The target was a bacterial DUF2007 domain-containing protein.

Target sequence: MSTQRYLFLMKGTLVLAQPLAAPETGELLASLLQQGFVVGPLQVWAGSAEQALACYERAAQQQAFADALQGAEPELAGVSA

Starting antibody Fv (heavy chain H: and light chain L:, each numbered sequentially): VH: EVQLQQSGAELVKPGASVKLSCTASGFTFTSFEMHWVKQRPEQGLEWIGRIDPKDGDTKYDPKFQGKATITADTSSNSAYLQLSSLTSEDTAVYYCSRDSLVGILDYWGQGTLVTVSA VL: DIQMTQSPSSLSASLGGKVTITCKASQDIFKALAWYQHKPGKGPRLLIHYASTLQPGIPSRFSGSGSGRDYSFSISNLEPEDIATYYCLQIFDGYTFGGGTKLEIK

Computed backbone of the complex, before any changes:
Amino acid sequence: MSTQRYLFLMKGTLVLAQPLAAPETGELLASLLQQGFVVGPLQVWAGSAEQALACYERAAQQQAFADALQGAEPELAGVSA
Amino acid sequence: EVQLQQSGAELVKPGASVKLSCTASGFTFTSFEMHWVKQRPEQGLEWIGRIDPKDGDTKYDPKFQGKATITADTSSNSAYLQLSSLTSEDTAVYYCSRDSLVGILDYWGQGTLVTVSA
Amino acid sequence: DIQMTQSPSSLSASLGGKVTITCKASQDIFKALAWYQHKPGKGPRLLIHYASTLQPGIPSRFSGSGSGRDYSFSISNLEPEDIATYYCLQIFDGYTFGGGTKLEIK
Repeated sequence: MSTQRYLFLMKGTLVLAQPLAAPETGELLASLLQQGFVVGPLQVWAGSAEQALACYERAAQQQAFADALQGAEPELAGVSA
Repeated sequence: EVQLQQSGAELVKPGASVKLSCTASGFTFTSFEMHWVKQRPEQGLEWIGRIDPKDGDTKYDPKFQGKATITADTSSNSAYLQLSSLTSEDTAVYYCSRDSLVGILDYWGQGTLVTVSA
Repeated sequence: DIQMTQSPSSLSASLGGKVTITCKASQDIFKALAWYQHKPGKGPRLLIHYASTLQPGIPSRFSGSGSGRDYSFSISNLEPEDIATYYCLQIFDGYTFGGGTKLEIK
């Protein structure tokens, strides 16, 4: 199984991964776009849709953390509850 | 550690209202949507609705329109579920859950039992 | 609205055995399906998302598969702590839980 490029379709919080080069991609994209999905800006190389989605979630979590740091002063890590 | 801590059990009378809370820690509250789910005894899970804490936008299952009101307070990292005009059908355990950044309900609170009794 | 049909509603199995639970959607949900374990007094626990992706920290004896409308969830090497009710959840359009499967171990 080789890696391939995946794009992401998004509606609300839902994210679906679709391989760019798959024969069925055009039909699936048309169907998902008609159902209110939009194509997201990120693409990743992965060995499966499941791996692509895991990569997306990791990157999105890193971006959410980075955005929080932009809006707040640094705090000491490890404060016990 | 992502944690969702829910308020304690409630015993309320028919016709009253109740407001349940769900306090988040371990993540940026405004970056994740929050959901509420109902479980009646011997019945499965039912999705109630969700809120985006950033702008207060909500969506409800039609079954809970007019029954449930979801709000959020970003200063206390808390989501709330208010149930109005309580009946015996509202006796249930209510869960809050965090929507992941890919649309999956990944973390859940411990549940709050609401008992509606005359 | 997307309907989810979960089977069976209850199961009884032996320690060390294997069980399989199914969920069928009323339409294609493009693998937008998760599996949860629910024990009394606790919140549901996410086991699998995107039909087959195991959450970090979940033992590999849990597995999921499926596409389109048809999805399966299995537990192998059953242990006493697996006594719980299991649910599928579709997230493709709205949020619909399956009816649940109560697992008992003999």

All structures and outcomes reported here were computed predictions rather than measurements.

## Mutant 1

H:p.Glu33Gln with H:p.Val102Ile was flagged as a far looser predicted binder than the starting design. Originally, H:Glu33 lay against target Thr13, while H:Val102 formed a backbone-to-backbone hydrogen bond with target Val15 and nestled among target Val15, Leu53, Tyr56 and Glu57. Both mutations were conservative, yet the mutant could not be placed reliably, leaving the loss unexplained.

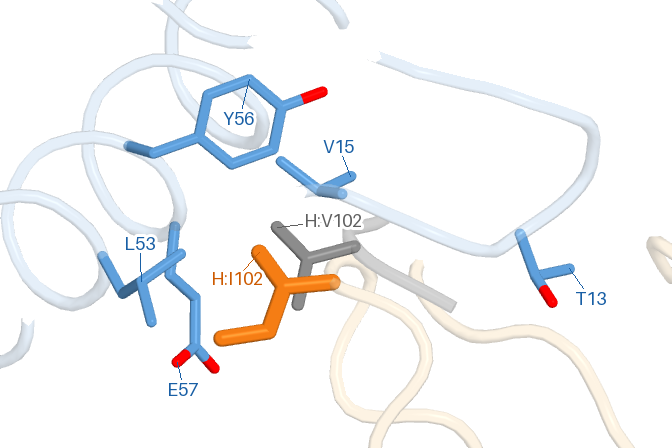
H:p.Val102Ile is shown with the old side chain gray, the new one orange, and target Val15, Leu53, Tyr56 and Glu57 blue. These views use one predicted model apiece and draw its polar contacts as dashes; only those that persist from model to model count as bonds in the text.

## Mutant 2

Taken together, H:p.Leu101Ile and L:p.Phe92Leu were expected to loosen binding. H:Ile101 still met target Ala60 and Gln61. L:Phe92 had covered target Leu16, Leu32, Gln35 and Phe37, of which leucine retained only Phe37, and H:Val102 lost target Leu53. New hydrogen bonds, from the L:Leu92 backbone to target Lys11 and from L:Gln27 to target Gln35, apparently did not offset the reduced hydrophobic coverage.

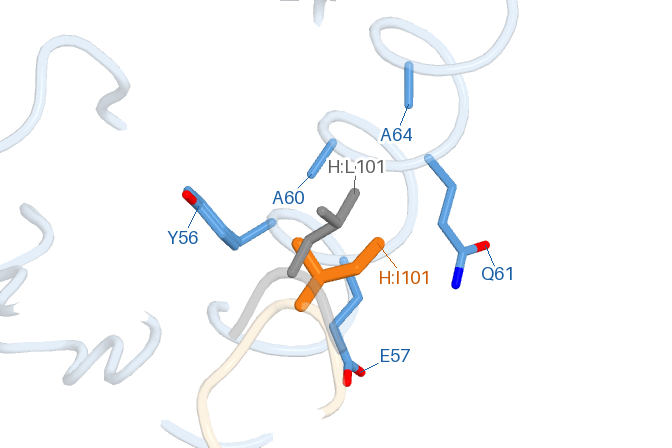
H:p.Leu101Ile is shown near target Ala60, Gln61 and Ala64.

## Mutant 3

Against the target, the combination of L:p.Tyr50Val, L:p.Thr53His and L:p.Asp93Val performed far worse in prediction than the starting design. L:Tyr50 had rested on target Ala49 and Leu53, L:Thr53 had grazed target Glu50, and L:Asp93 had formed a salt bridge with target Lys11. No dependable complex emerged, possibly because an aromatic ring and a complementary charge were removed together.

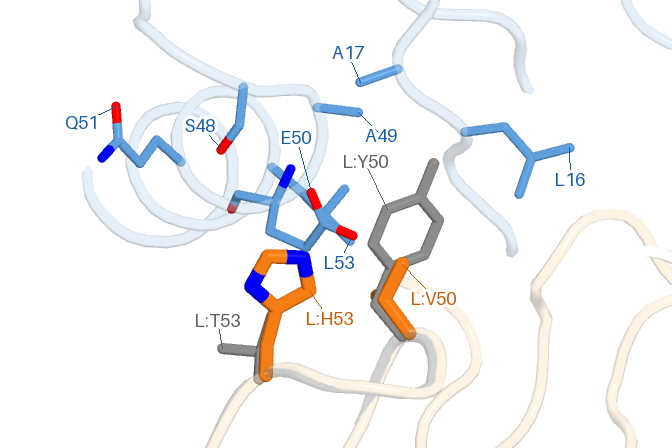
L:p.Tyr50Val and L:p.Thr53His are overlaid on the earlier pose beside target Ala49, Glu50 and Leu53.

## Mutant 4

H:p.Thr28Ile with H:p.Val102Ile, compared with the starting design, was predicted to enhance affinity. In CDR-H1, H:Thr28 had scarcely reached target Ala68, whereas isoleucine engaged both Phe65 and Ala68, a nonpolar helical patch that plausibly suited it better. H:Ile102 kept the backbone bond to target Val15 but lost target Leu53, and the L:Phe92 backbone gained a hydrogen bond to target Lys11. Both mutations were carried forward as the working design, their separate contributions unresolved.

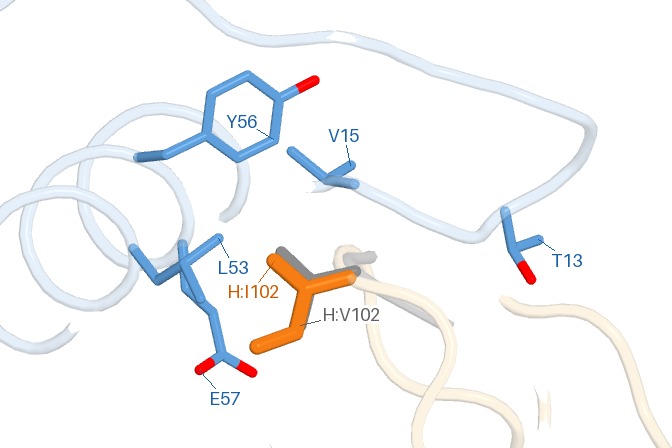
H:p.Val102Ile is shown among target Val15, Leu53, Tyr56 and Glu57.

## Mutant 5

The set H:p.Glu33Leu, H:p.Leu101Gly and L:p.Asp93Tyr was flagged as much looser in predicted binding than the working design. The replaced residues had touched target Thr13, leaned on target Ala60 and Gln61, and paired with target Lys11, respectively. The mutant's placement was uncertain. Glycine may have left CDR-H3 more flexible and less well packed, while tyrosine could not supply the lost charge.

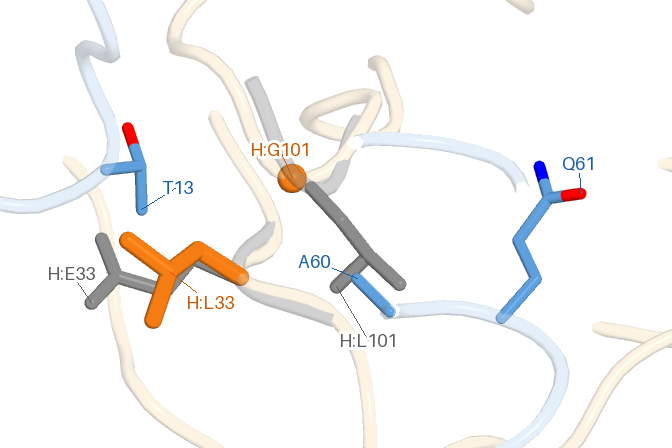
H:p.Leu101Gly and H:p.Glu33Leu are overlaid on the earlier pose near target Thr13, Ala60 and Gln61.

## Mutant 6

As a pair, H:p.Leu101Phe and L:p.Thr53Met were expected to weaken binding greatly. In the working design, H:Leu101 contacted target Ala60 and Gln61, and L:Thr53 contacted target Glu50. Both mutations added bulk opposite helical residues, but without a trustworthy model of the complex, neither could be singled out.

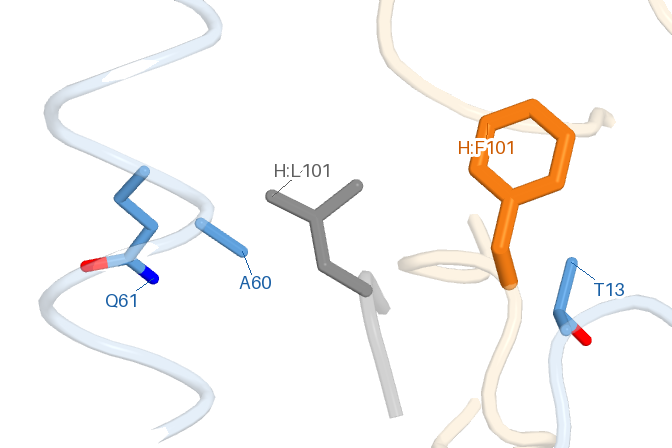
H:p.Leu101Phe is overlaid on the earlier pose beside target Ala60 and Gln61.

## Mutant 7

The mutant carrying H:p.Ile102Phe and L:p.Tyr50Trp fared far worse in prediction than the working design. H:Ile102 had sat between strand residue Val15 and helix residues Tyr56 and Glu57 of the target, with L:Tyr50 on target Leu53. Enlarging both may have crowded this region, although no reliable arrangement was obtained to confirm it.

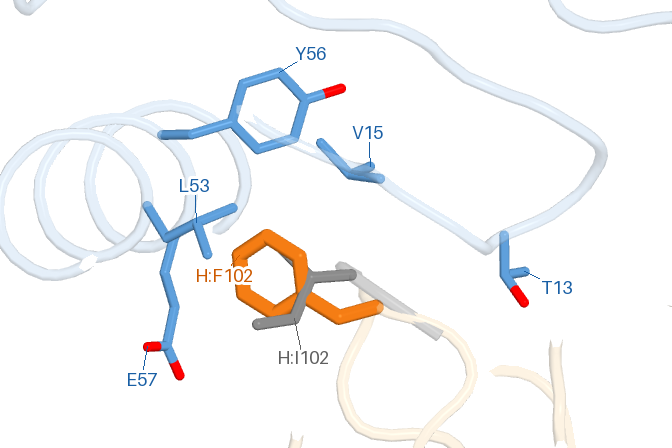
H:p.Ile102Phe is shown with target Val15, Leu53, Tyr56 and Glu57.

## Mutant 8

H:p.Ile102Leu with L:p.Phe92Tyr, compared with the working design, was predicted to reduce affinity sharply. The first mutation moved a side-chain branch beside target Val15, Tyr56 and Glu57. The second added a hydroxyl to the ring lying on target Leu32, Gln35 and Phe37. The binding mode was unresolved, and the earlier contacts did not explain so large a loss.

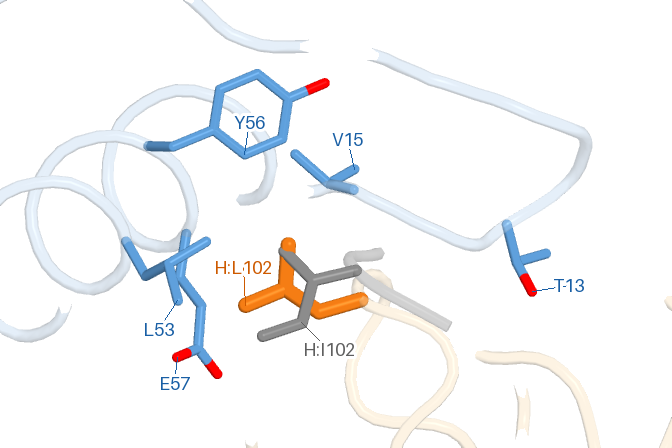
H:p.Ile102Leu is shown near target Val15, Leu53, Tyr56 and Glu57.

## Mutant 9

H:p.Leu101Asn with H:p.Gly103Val was flagged as a far weaker predicted binder. No credible orientation was found. Asparagine put a polar amide where leucine had met target Ala60 and Gln61. H:Gly103 had hydrogen-bonded to target Thr13, backbone to backbone, and a branched valine may have obstructed that close approach.

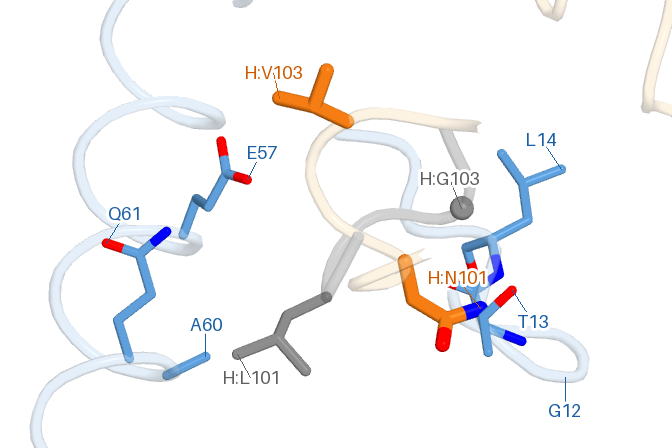
H:p.Leu101Asn and H:p.Gly103Val are overlaid on the earlier pose near target Thr13, Ala60 and Gln61.

## Mutant 10

Taken together, H:p.Asp99Val and L:p.Thr53Ile were expected to tighten binding. In CDR-H3, H:Val99 stayed against target Thr13 without aspartate's hydrogen bond, and in CDR-L2, L:Ile53 kept the contact with target Glu50. The L:Phe92 backbone bond to target Lys11 also disappeared. The contacts therefore did not explain the gain, although nonpolar side chains may have cost less to remove from water. Both mutations entered the working design.

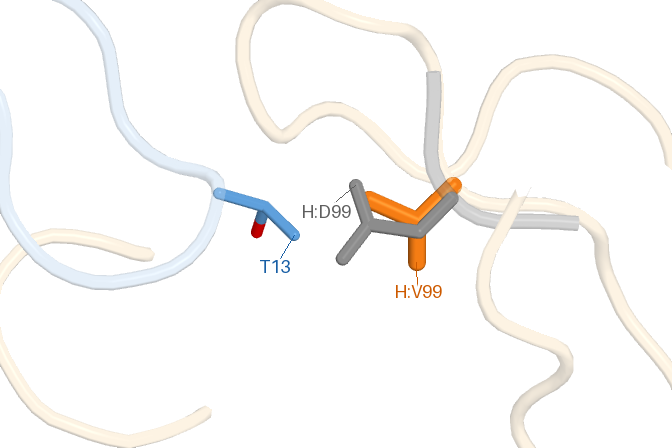
H:p.Asp99Val is shown beside target Thr13.

## Mutant 11

Against the target, the CDR-L3 pair L:p.Phe92Tyr and L:p.Tyr95Lys was computed to perform far worse than the working design. L:Tyr92 retained target Leu32, Gln35 and Phe37 and added a hydrogen bond to that glutamine. L:Tyr95 had brushed target Thr13, whereas lysine found no consistent partner. The salt bridge from L:Asp93 to target Lys11 was lost, perhaps disturbed by the new positive charge nearby.

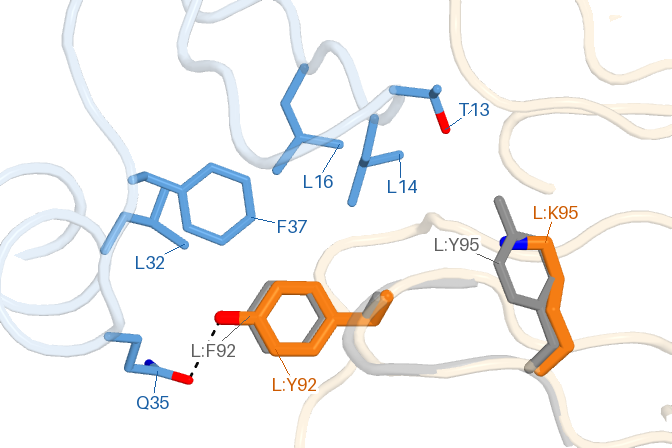
L:p.Phe92Tyr and L:p.Tyr95Lys are shown with target Thr13, Leu32, Gln35 and Phe37.

## Mutant 12

H:p.Ser31Tyr, L:p.Phe92Glu and L:p.Asp93Ala were jointly predicted to reduce affinity greatly. H:Ser31 had only skimmed target Ala64. The light-chain mutations put a carboxylate where a ring had covered target Leu32, Gln35 and Phe37, and removed the charge partner of target Lys11. Either could have contributed, but the complex was too uncertain to tell.

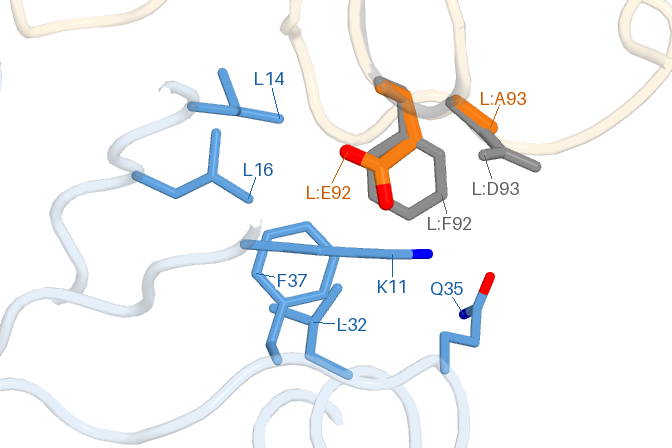
L:p.Phe92Glu and L:p.Asp93Ala are overlaid on the earlier pose near target Lys11, Leu32, Gln35 and Phe37.

## Mutant 13

H:p.Ile102Leu with L:p.Tyr95His was flagged as about equal to the working design in predicted binding. Leucine preserved the backbone bond to target Val15 and the contacts with target Val15, Leu53, Tyr56 and Glu57, suggesting that either aliphatic isomer could fit here. Histidine gave up only a marginal contact with target Thr13. Neither mutation was retained.

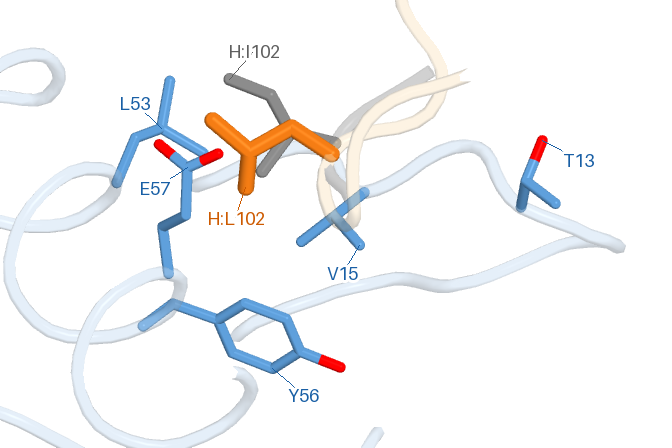
H:p.Ile102Leu is shown among target Val15, Leu53, Tyr56 and Glu57.

## Mutant 14

As a group, H:p.Ile102Phe, L:p.Tyr50Ser and L:p.Ile53Ser were expected to loosen binding severely. H:Phe102 kept the backbone bond but lost target Tyr56. L:Tyr50 had covered target Ala49 and Leu53 and hydrogen-bonded to the backbone of target Ala17, whereas serine hardly reached Leu53, probably leaving a gap. L:Ser53 still met target Glu50, but the salt bridge between L:Asp93 and target Lys11 disappeared.

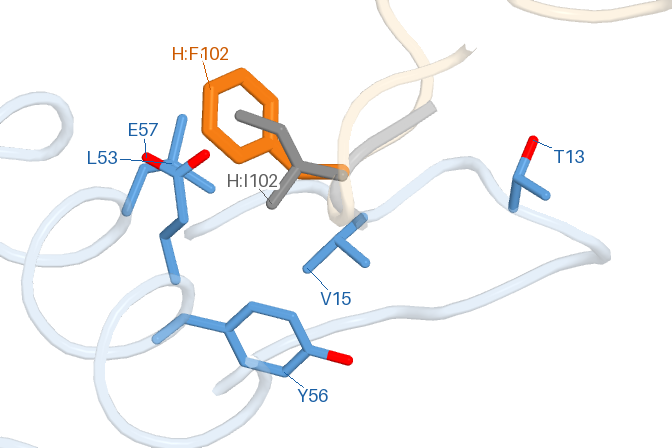
H:p.Ile102Phe is shown beside target Val15, Leu53, Tyr56 and Glu57.

## Mutant 15

The mutant carrying H:p.Val99Ile and L:p.Phe92Thr performed worse in prediction than the working design. H:Ile99 remained on target Thr13. L:Thr92 kept target Phe37 and gained a backbone hydrogen bond to target Lys11, but relinquished target Leu32 and Gln35. L:Phe30 picked up target Ser31 and Gln35, seemingly too little to replace the missing ring.

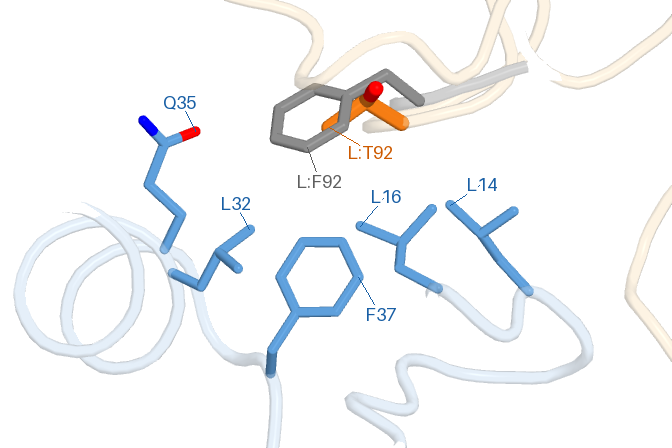
L:p.Phe92Thr is shown with target Leu32, Gln35 and Phe37.

## Mutant 16

L:p.Phe30Ile with L:p.Phe92Tyr, compared with the working design, was predicted to reduce affinity. In CDR-L1, L:Phe30 had spanned target helix residues Leu28 and Leu32, while isoleucine contacted target strand residue Leu16 instead. L:Tyr92 preserved the ring's contacts and hydrogen-bonded to target Gln35. Reduced coverage of the helix was a plausible cause, though a penalty from tyrosine could not be excluded.

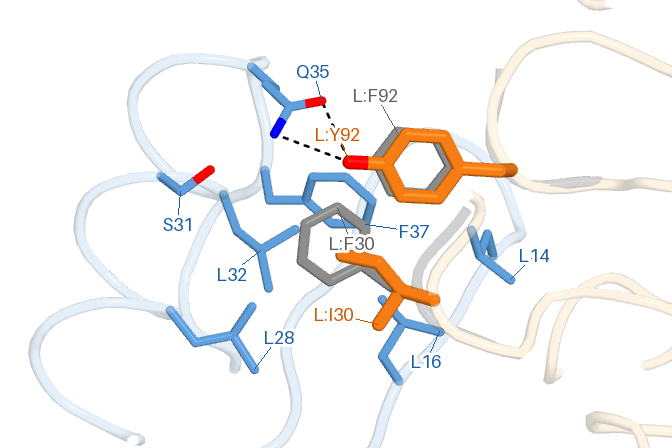
L:p.Phe92Tyr and L:p.Phe30Ile are shown near target Leu16, Leu28, Leu32, Gln35 and Phe37.

## Mutant 17

The set H:p.Phe32His, H:p.Glu33Gln and H:p.Leu101Phe was flagged as a tighter predicted binder than the working design. H:Phe101 extended beyond target Ala60 and Gln61 to Ala64, where small alanines plausibly left room for a ring. H:Gln33 stayed on target Thr13, and neither H:Phe32 nor H:His32 made persistent contact. H:Ile28 lost target Ala68, while H:Asp106 no longer lay near the like-charged target Glu57, possibly easing repulsion.

All three mutations were kept. Two had appeared in much poorer mutants (1 and 6), suggesting that the accompanying sequence mattered.

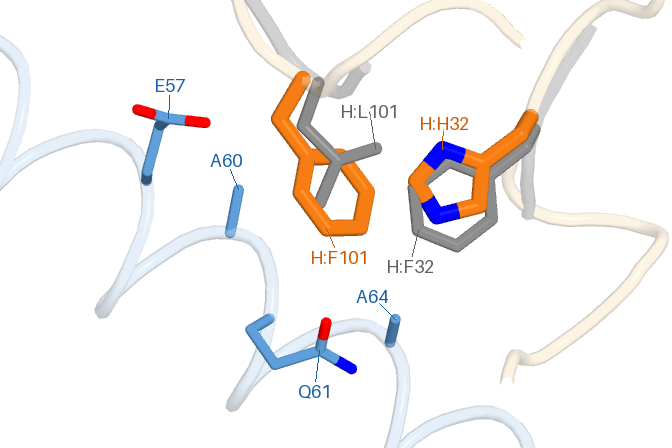
H:p.Leu101Phe and H:p.Phe32His are shown with target Glu57, Ala60, Gln61 and Ala64.

## Final design and target preferences

Mutant 17 was the best design overall, with a confidently modelled interface and far better predicted binding than the start. It combined H:p.Thr28Ile, H:p.Phe32His, H:p.Glu33Gln, H:p.Asp99Val, H:p.Leu101Phe, H:p.Val102Ile and L:p.Thr53Ile.

Final sequence: VH: EVQLQQSGAELVKPGASVKLSCTASGFIFTSHQMHWVKQRPEQGLEWIGRIDPKDGDTKYDPKFQGKATITADTSSNSAYLQLSSLTSEDTAVYYCSRVSFIGILDYWGQGTLVTVSA VL: DIQMTQSPSSLSASLGGKVTITCKASQDIFKALAWYQHKPGKGPRLLIHYASILQPGIPSRFSGSGSGRDYSFSISNLEPEDIATYYCLQIFDGYTFGGGTKLEIK

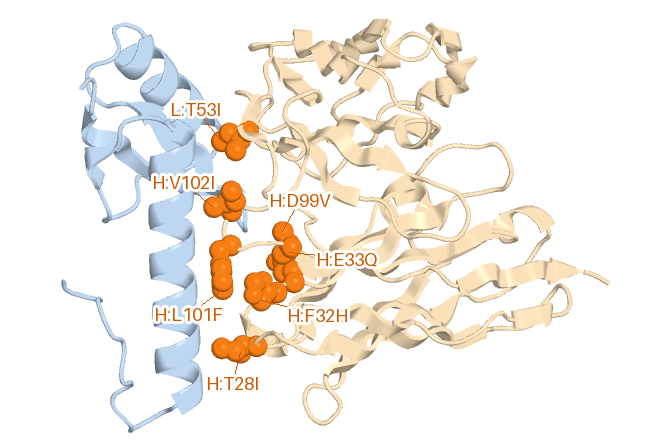
The final complex is shown with the target pale blue, the binder pale orange, and side chains differing from the start as orange spheres.

The predictions favored a largely hydrophobic interface around backbone hydrogen bonds from H:Ile102 and H:Gly103 to target Val15 and Thr13. Because mutations always came in groups, individual preferences remained inferences. On the heavy chain, these were isoleucine or leucine at H:102, glycine at H:103, isoleucine at H:28 against target Ala64 and Phe65, phenylalanine at H:101 along target Ala60, Gln61 and Ala64, and uncharged H:Gln33 and H:Val99 beside target Thr13.

On the light chain, the predictions favored aromatic rings: L:Phe30 on target Leu28 and Leu32, L:Phe92 on target Leu32, Gln35 and Phe37, and L:Tyr50 on target Leu16 and Leu53, with a hydrogen bond to target Ala17. L:Ala32 and L:Ile91 covered target Leu14, and L:Ile53 met target Glu50.

Every mutant replacing L:Phe30, L:Tyr50, L:Phe92 or H:Gly103 fared worse, as did those replacing L:Asp93, although its salt bridge was not among the final contacts. The predictions also disfavored combinations with phenylalanine at H:102, glycine or asparagine at H:101, or lysine at L:95, and those that traded aromatic coverage for extra hydrogen bonds.